A surface rich in carboxylates, amides and hydroxyls poses a chemical problem: water already satisfies these groups, and a binder must make up for the water it displaces. The site considered here, on a Knr4/Smi1-like domain-containing protein from Psychrobacter, mixes such polar groups with a few aromatic rings, mostly on loops and strands.

Target sequence: MIKQKSFKPYSSEILPVGFVYPAAYIQLTKNTETVKSDEYFQWWFLNSTTEGAKLTYSLRNNKIKGFNLVPFAQNSEWMAYFDGDDCSGDPRVIVVDLTDLPSFMIFENFNEWLTKAEQDYW

Starting binder, a 64-residue minibinder with two helices: NRLREIEEADRRDERTIAELRLAIAGAKQAGRSGRIPPVEGRRLVKAFRAQLRAIERALWEREQ

Backbone model:
Amino acid sequence: MIKQKSFKPYSSEILPVGFVYPAAYIQLTKNTETVKSDEYFQWWFLNSTTEGAKLTYSLRNNKIKGFNLVPFAQNSEWMAYFDGDDCSGDPRVIVVDLTDLPSFMIFENFNEWLTKAEQDYW
Amino acid sequence: NRLREIEEADRRDERTIAELRLAIAGAKQAGRSGRIPPVEGRRLVKAFRAQLRAIERALWEREQ
């Protein structure tokens, strides 16, 4: 089960040029109940109205190099980002270990990351 | 006044979250370097992660 019910994505005004959030992510901003985890969905989707999410966005490119990142979720020491230079409408997901920089992993798209998150891969 | 109490709890929890992340990093590094057995490093990381997740959930629930 996911305890978070909804959240607000970052405003399009601050997003990288040409970046579009995946449709599945946008649907979750309104209602997270489609997440298939029963009791233990460990990720928290960032709510752009919070001071923590604002700080996370301002520091988004300080953790690893070579990407223009859009943060979207956090789980303990892991942070998940969209690849902000992926303008396909279904961007890659980059997951960073904040305790072992510059280590990261890449998922082909949001749904591949979400499937792993629902399985409590991390 | 209720909002102030929430903000104070959030600040306290953010500090604890930062401390737990440093502890996780330290345990990972100690296991890799051999200063402690790798199995003990992994055990410590797991324990710190459980504490971190519990505090993060409390913080997020207050902001819902």

All structures and outcomes below are computed predictions, and none has been measured. Each mutant is made from the incumbent, the best design so far, and compared with it. Target residues are always identified as such; the rest belong to the binder.

What does V45R/L52Y do to the starting design? On helix 2, V45 grazes target E77 and L52 rests against target S76.

Result: The mutant ranks far lower, and no reliable pose is predicted. Tyrosine may be too bulky for the space beside target S76, but the arginine could also be responsible.

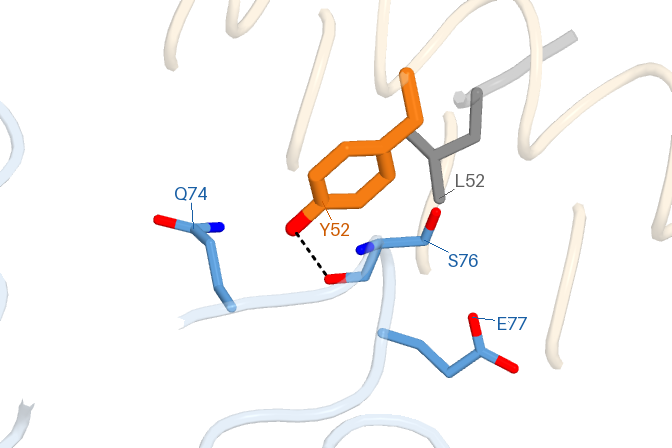
L52Y near target Q74, S76 and E77, with the old side chain in gray, the new one in orange and target residues in blue. These views use one predicted model apiece and draw its polar contacts as dashes; the text follows the consensus of the predictions, so the two can differ.

How does I24K fare? I24, on helix 1, lies against target E77 and T99.

Result: Predicted affinity is far lower, and the binder has no clear placement. Although lysine could in principle pair with target E77, this position probably needs the branched, nonpolar shape of isoleucine more than it needs a charge.

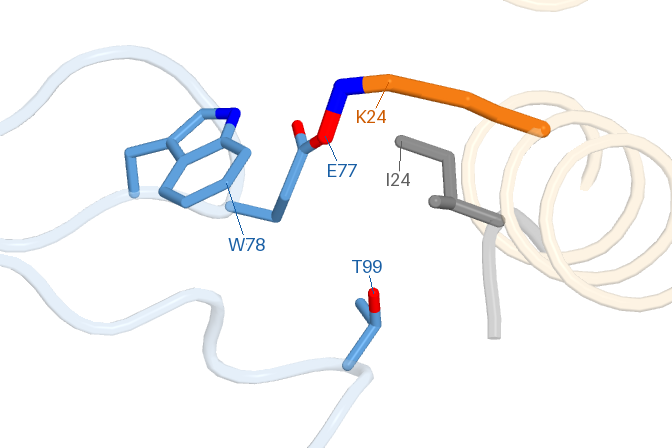
I24K beside target E77, W78 and T99.

What follows from K28L/E56N? K28, on helix 1, forms salt bridges with target E77 and D97 and a hydrogen bond with target T99. E56, on helix 2, hydrogen-bonds to target Q74 and the backbone of target S76.

Result: This pair ranks far below the incumbent, with no dependable model of the complex. Leucine cannot supply lysine's polar interactions, and asparagine has a shorter reach than glutamate. Either loss could contribute.

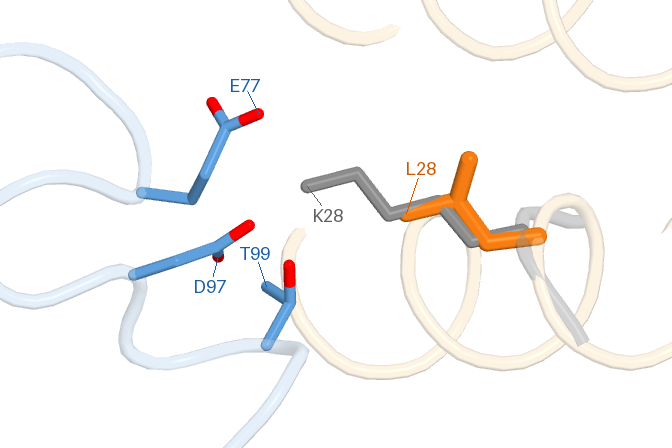
K28L laid onto the earlier pose, with target E77, D97 and T99.

Where does W60E rank? W60, late in helix 2, presses against target W44.

Result: It ranks lower. E60 still touches target W44, and new hydrogen bonds appear elsewhere, but R49 leaves target W78. A small, charged side chain is probably a poorer partner for the target's indole ring than another broad aromatic surface.

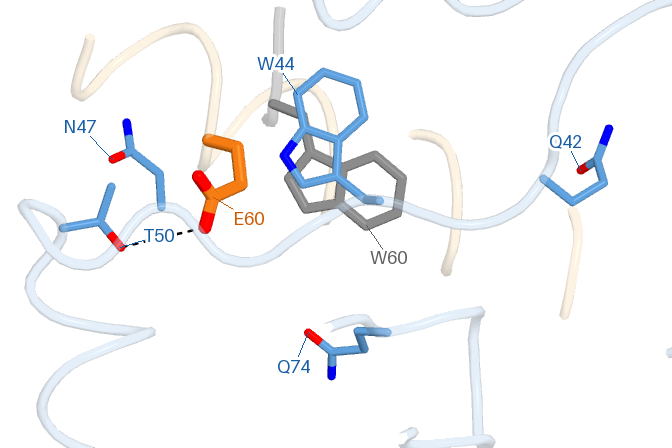
W60E among target Q42, W44, T50 and Q74.

What is the effect of the charge reversal E14R? E14, on helix 1, has no lasting contact with the target.

Result: Predicted affinity is higher, and the mutant becomes the incumbent. R14 only brushes target G52, while R53 and E56 settle against target S76. So light a touch hardly explains the gain; a more positive binder may simply suit the acidic groups around this site.

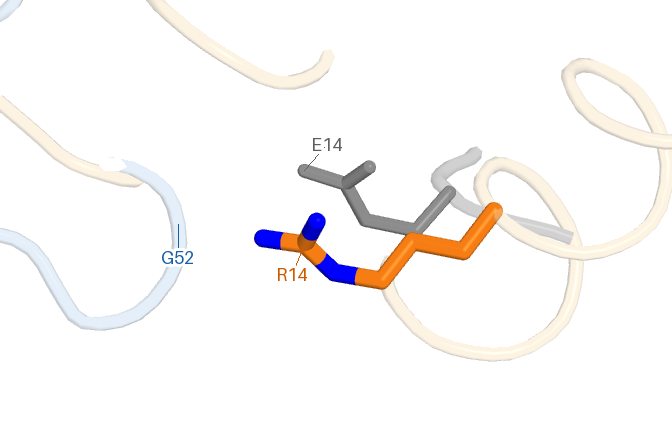
E14R next to target G52.

How does another charge reversal, K28D, compare? K28 pairs with the carboxylates of target E77 and D97 and hydrogen-bonds to target T99.

Result: It ranks far lower, and the prediction settles on no trustworthy pose. Aspartate presumably brings repulsion where lysine brings attraction. Because this replacement comes alone, it points directly to the importance of K28.

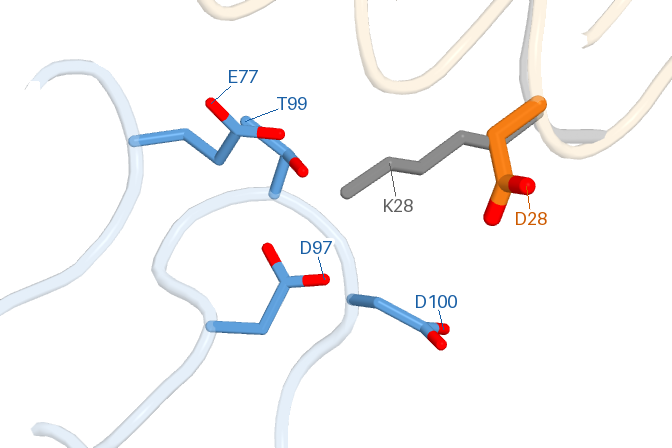
K28D laid onto the earlier pose, with target E77, D97, T99 and D100.

What happens with Q29F/L52H? Q29, on helix 1, makes no persistent contact, whereas L52 leans on target S76.

Result: Predicted affinity is much lower. F29 does not engage the target. H52 touches and hydrogen-bonds to target S76, but R21 loses its bond to that residue's backbone, and R32 its salt bridge with target D100. Both mutants with a ring at position 52 fare badly, suggesting that leucine fits better, though neither isolates the change.

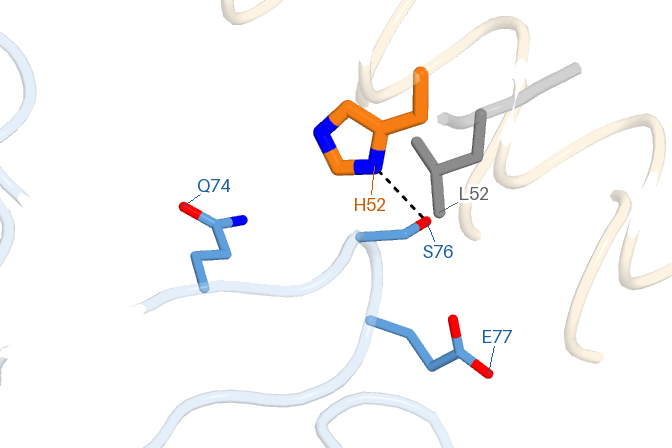
L52H beside target Q74, S76 and E77.

What comes of R53A/E56K, a turn apart on helix 2? R53 lies along target Q42 and S76 and hydrogen-bonds to target N75. E56 touches target S76, bonding to its backbone and to target Q74.

Result: The mutant ranks far lower and cannot be placed with confidence. Alanine is too short to take over the work of R53, a plausible cause, but this pair cannot tell us what K56 does alone.

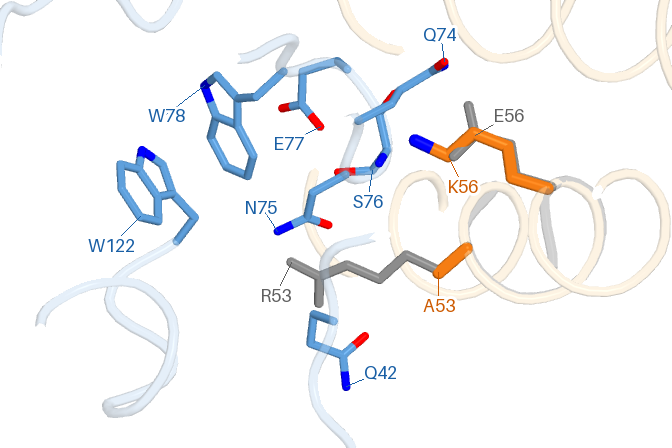
R53A/E56K laid onto the earlier pose, with target Q42, Q74, N75 and S76.

And R53P on its own? It replaces the same arginine, which spans target Q42, N75 and S76.

Result: Predicted affinity is far lower, with no convincing pose. Proline removes the long polar side chain and also lacks the backbone NH that a helix uses, so lost contacts and a distorted helix 2 may both play a part.

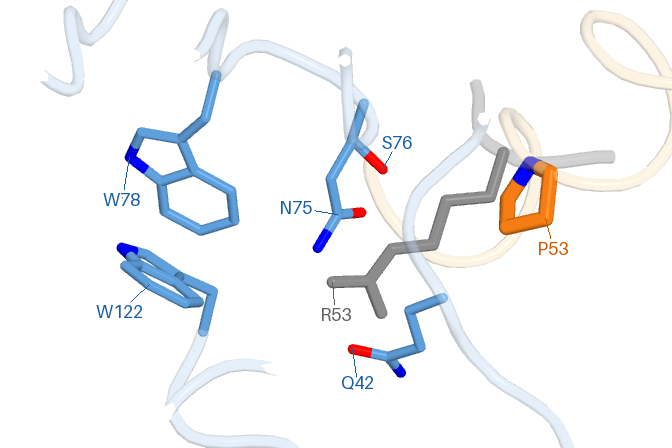
R53P near target Q42, N75, S76 and W78.

How does A25P/W60E compare with the incumbent? A25, on helix 1, sits against target T99, and W60 now touches both target W44 and Q74.

Result: It ranks lower. P25 stays on target T99, while E60 hydrogen-bonds to target W44 and contacts it and target T50. However, R21 and I24 lose target T99, and R32 loses its salt bridge with target D100. Proline may disturb helix 1, although W60E alone already lowers the ranking and could account for the outcome.

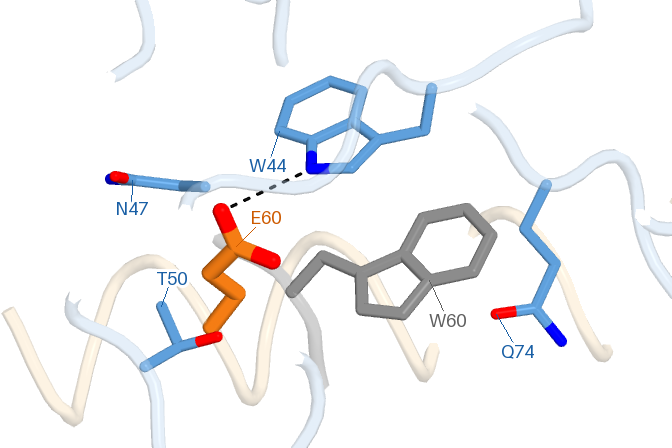
W60E with target W44, N47, T50 and Q74.

What does R53T/E63S change? R53 reaches target Q42, N75 and S76, and E63, at the end of helix 2, meets target T50.

Result: The pair ranks much lower. S63 keeps the contact with target T50. T53 hydrogen-bonds to target S76 but no longer reaches target Q42 or N75, and W60 parts from target Q74. The shortening at position 53 is the likelier cause, though it is not tested separately.

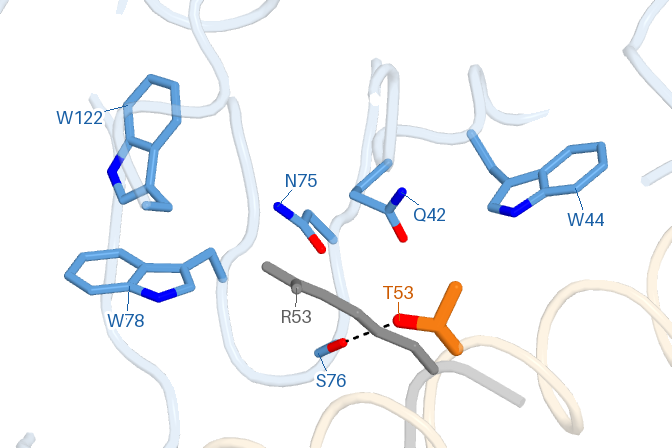
R53T among target Q42, N75, S76 and W78.

Where does R21L/E56K stand? R21, on helix 1, touches target T99 and hydrogen-bonds to the backbone of target S76. E56 bonds to that residue's backbone too, and to target Q74.

Result: It ranks higher, and both replacements are carried forward. L21 nestles against target E77, L98 and T99, while K56 keeps hydrogen bonds to target Q74 and the target S76 backbone. Better nonpolar packing at position 21 is a reasonable explanation, but the credit cannot be divided. Since K56 is tolerated here, R53A looks like the main liability in R53A/E56K.

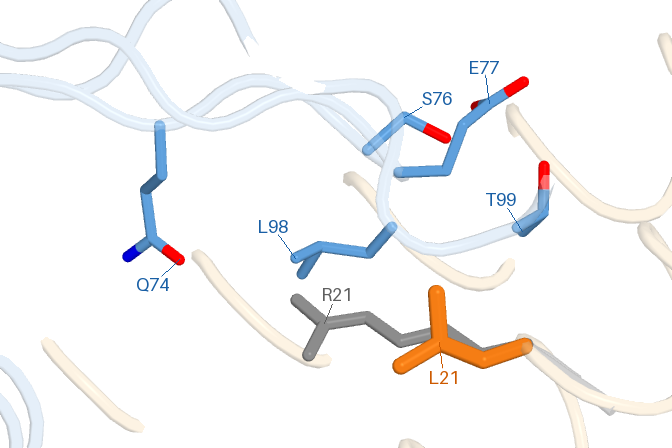
R21L beside target S76, E77, L98 and T99.

What about A25M/R53W? A25 contacts target T99. In the new incumbent, R53 hydrogen-bonds to target Q42 and N75 and lies against target S76.

Result: Predicted affinity is far lower. M25 still meets target T99, but L21 no longer does. W53 rests on target Q42 and bonds to its backbone, giving up target N75 and S76. A rigid ring probably cannot reproduce arginine's reach and hydrogen bonding, and methionine may add crowding on helix 1.

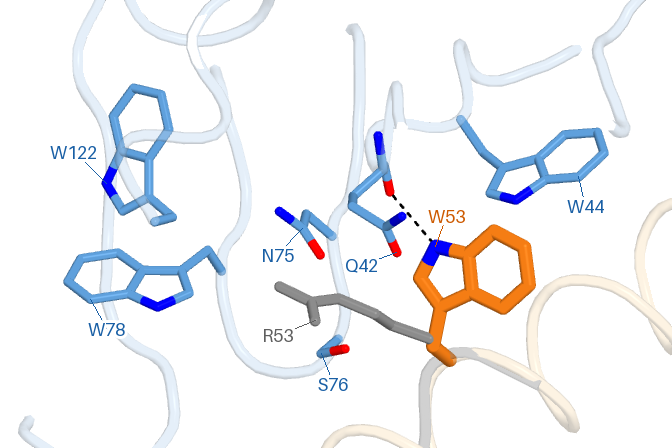
R53W near target Q42, W44, N75 and S76.

How does L21S/R49N fare? L21 lies against target E77, L98 and T99. R49, on helix 2, forms a salt bridge with target E77 and runs along target S76 and W78.

Result: The mutant ranks far below the incumbent, and its placement is uncertain. Shortening both side chains probably removes packing from each helix, along with a charge pair, but their shares of the damage are unknown.

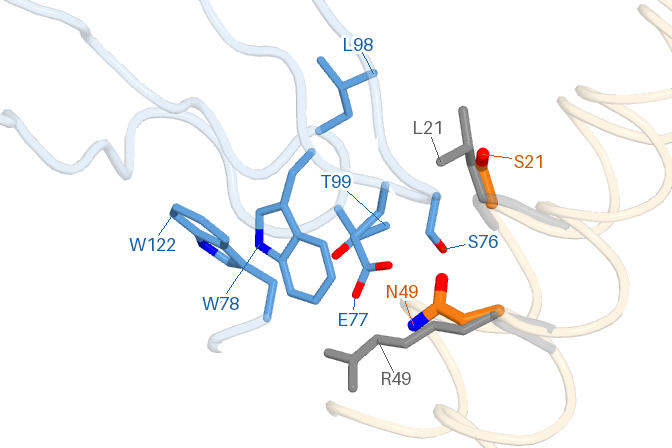
L21S/R49N laid onto the earlier pose, with target S76, E77, W78, L98 and T99.

What does L21S do when R49 is left in place? Only the leucine facing target E77, L98 and T99 changes.

Result: This too ranks far lower. S21 hydrogen-bonds to target S76, but the binder shifts: I24 loses target E77 and T99, and A25 also comes off target T99. Position 21 seems to need a sizable hydrocarbon surface, which leucine and the stem of arginine offer and serine lacks. Because L21S is so costly alone, the previous mutant says little about R49.

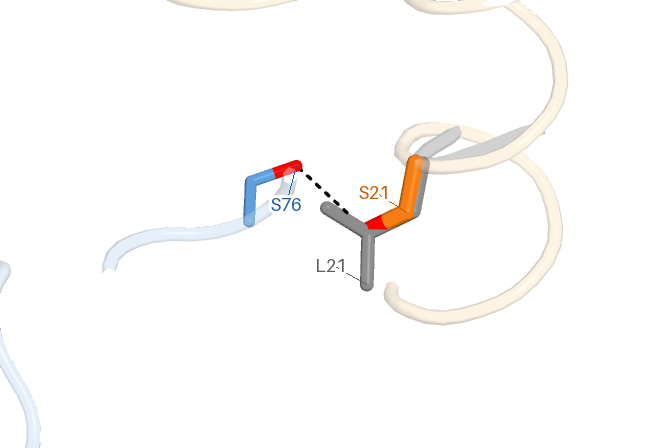
L21S and target S76, with the old binder laid onto the new pose.

What is the outcome of D10N/K56Q? D10, on helix 1, has no regular partner on the target. K56 touches target Q74 and hydrogen-bonds to it and to the backbone of target S76.

Result: Predicted affinity is higher, making this mutant the incumbent. N10 remains out of contact. Q56 gives up target Q74 but keeps the backbone bond and rests against target S76, and Q64 regains target W44. The contacts do not clearly explain the gain. Glutamine may fit well without a charge to desolvate, or removing the acid at position 10 may help from a distance.

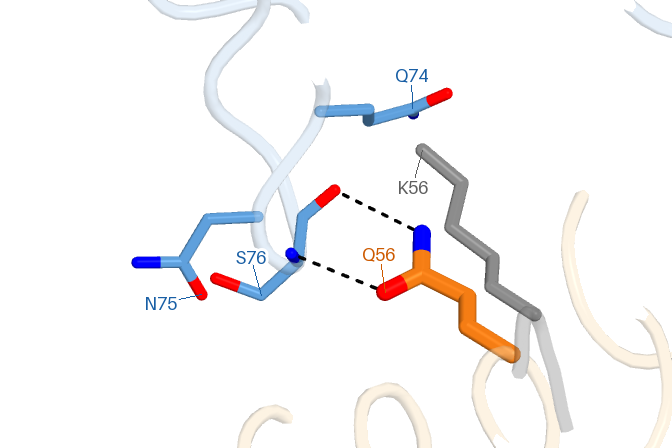
K56Q beside target Q74, N75 and S76.

How does E7L compare? E7, early in helix 1, makes no consistent contact with the target.

Result: The ranking is essentially unchanged, and the incumbent stays. L7 is likewise out of contact, and a new hydrogen bond from E63 to the backbone of target G52 brings no evident benefit. The position is probably too remote to matter, and removing an acid evidently does not always help.

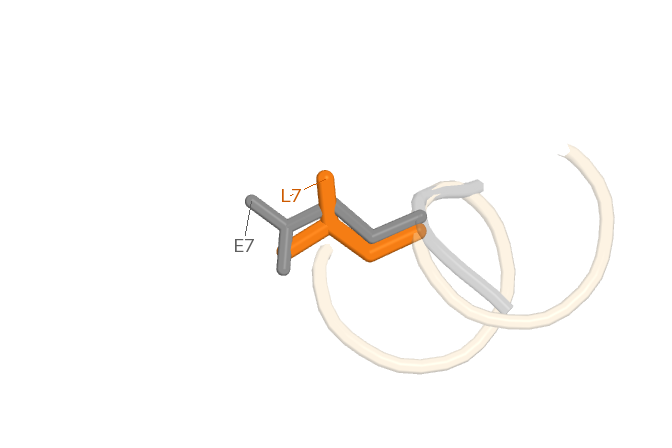
E7L, with no target residue near enough to be drawn.

The best design of the series carries D10N/E14R/R21L/E56Q relative to the start. It ranks far higher than the starting binder, and its interface is predicted with confidence.

Final sequence: NRLREIEEANRRDRRTIAELLLAIAGAKQAGRSGRIPPVEGRRLVKAFRAQLRAIQRALWEREQ

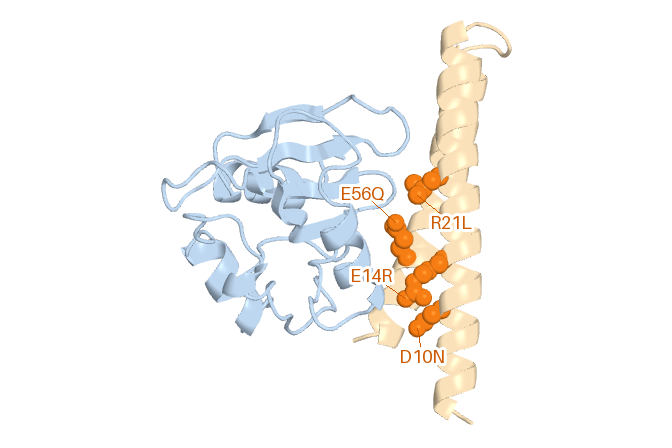
The whole final complex, with the target in pale blue, the binder in pale orange and the side chains that differ from the start as orange spheres.

On helix 1, the predictions favor nonpolar packing next to positive charge. L21 and I24 cover the patch around target E77 and T99, with the small A25 alongside. K28 bridges target E77 and D97, and R32, though never varied, pairs with target D100. At the rim, arginine is preferred to glutamate at position 14.

On helix 2, they favor the long, hydrogen-bonding R53 across target Q42, N75 and S76, leucine at 52 against target S76, and the aromatic W60 against target W44. R49 links target E77 and W78, although its own contribution is not isolated. Position 56 accepts glutamate, lysine or glutamine, so reaching the backbone of target S76 appears to matter more than charge.

The clearest things to avoid are serine at 21, lysine at 24, an acid at 28 or 60, and proline at 53. Paired replacements also argue, less directly, against rings at 52 and short or aromatic side chains at 53. Across these models, a new hydrogen bond seldom makes up for lost packing or a broken salt bridge.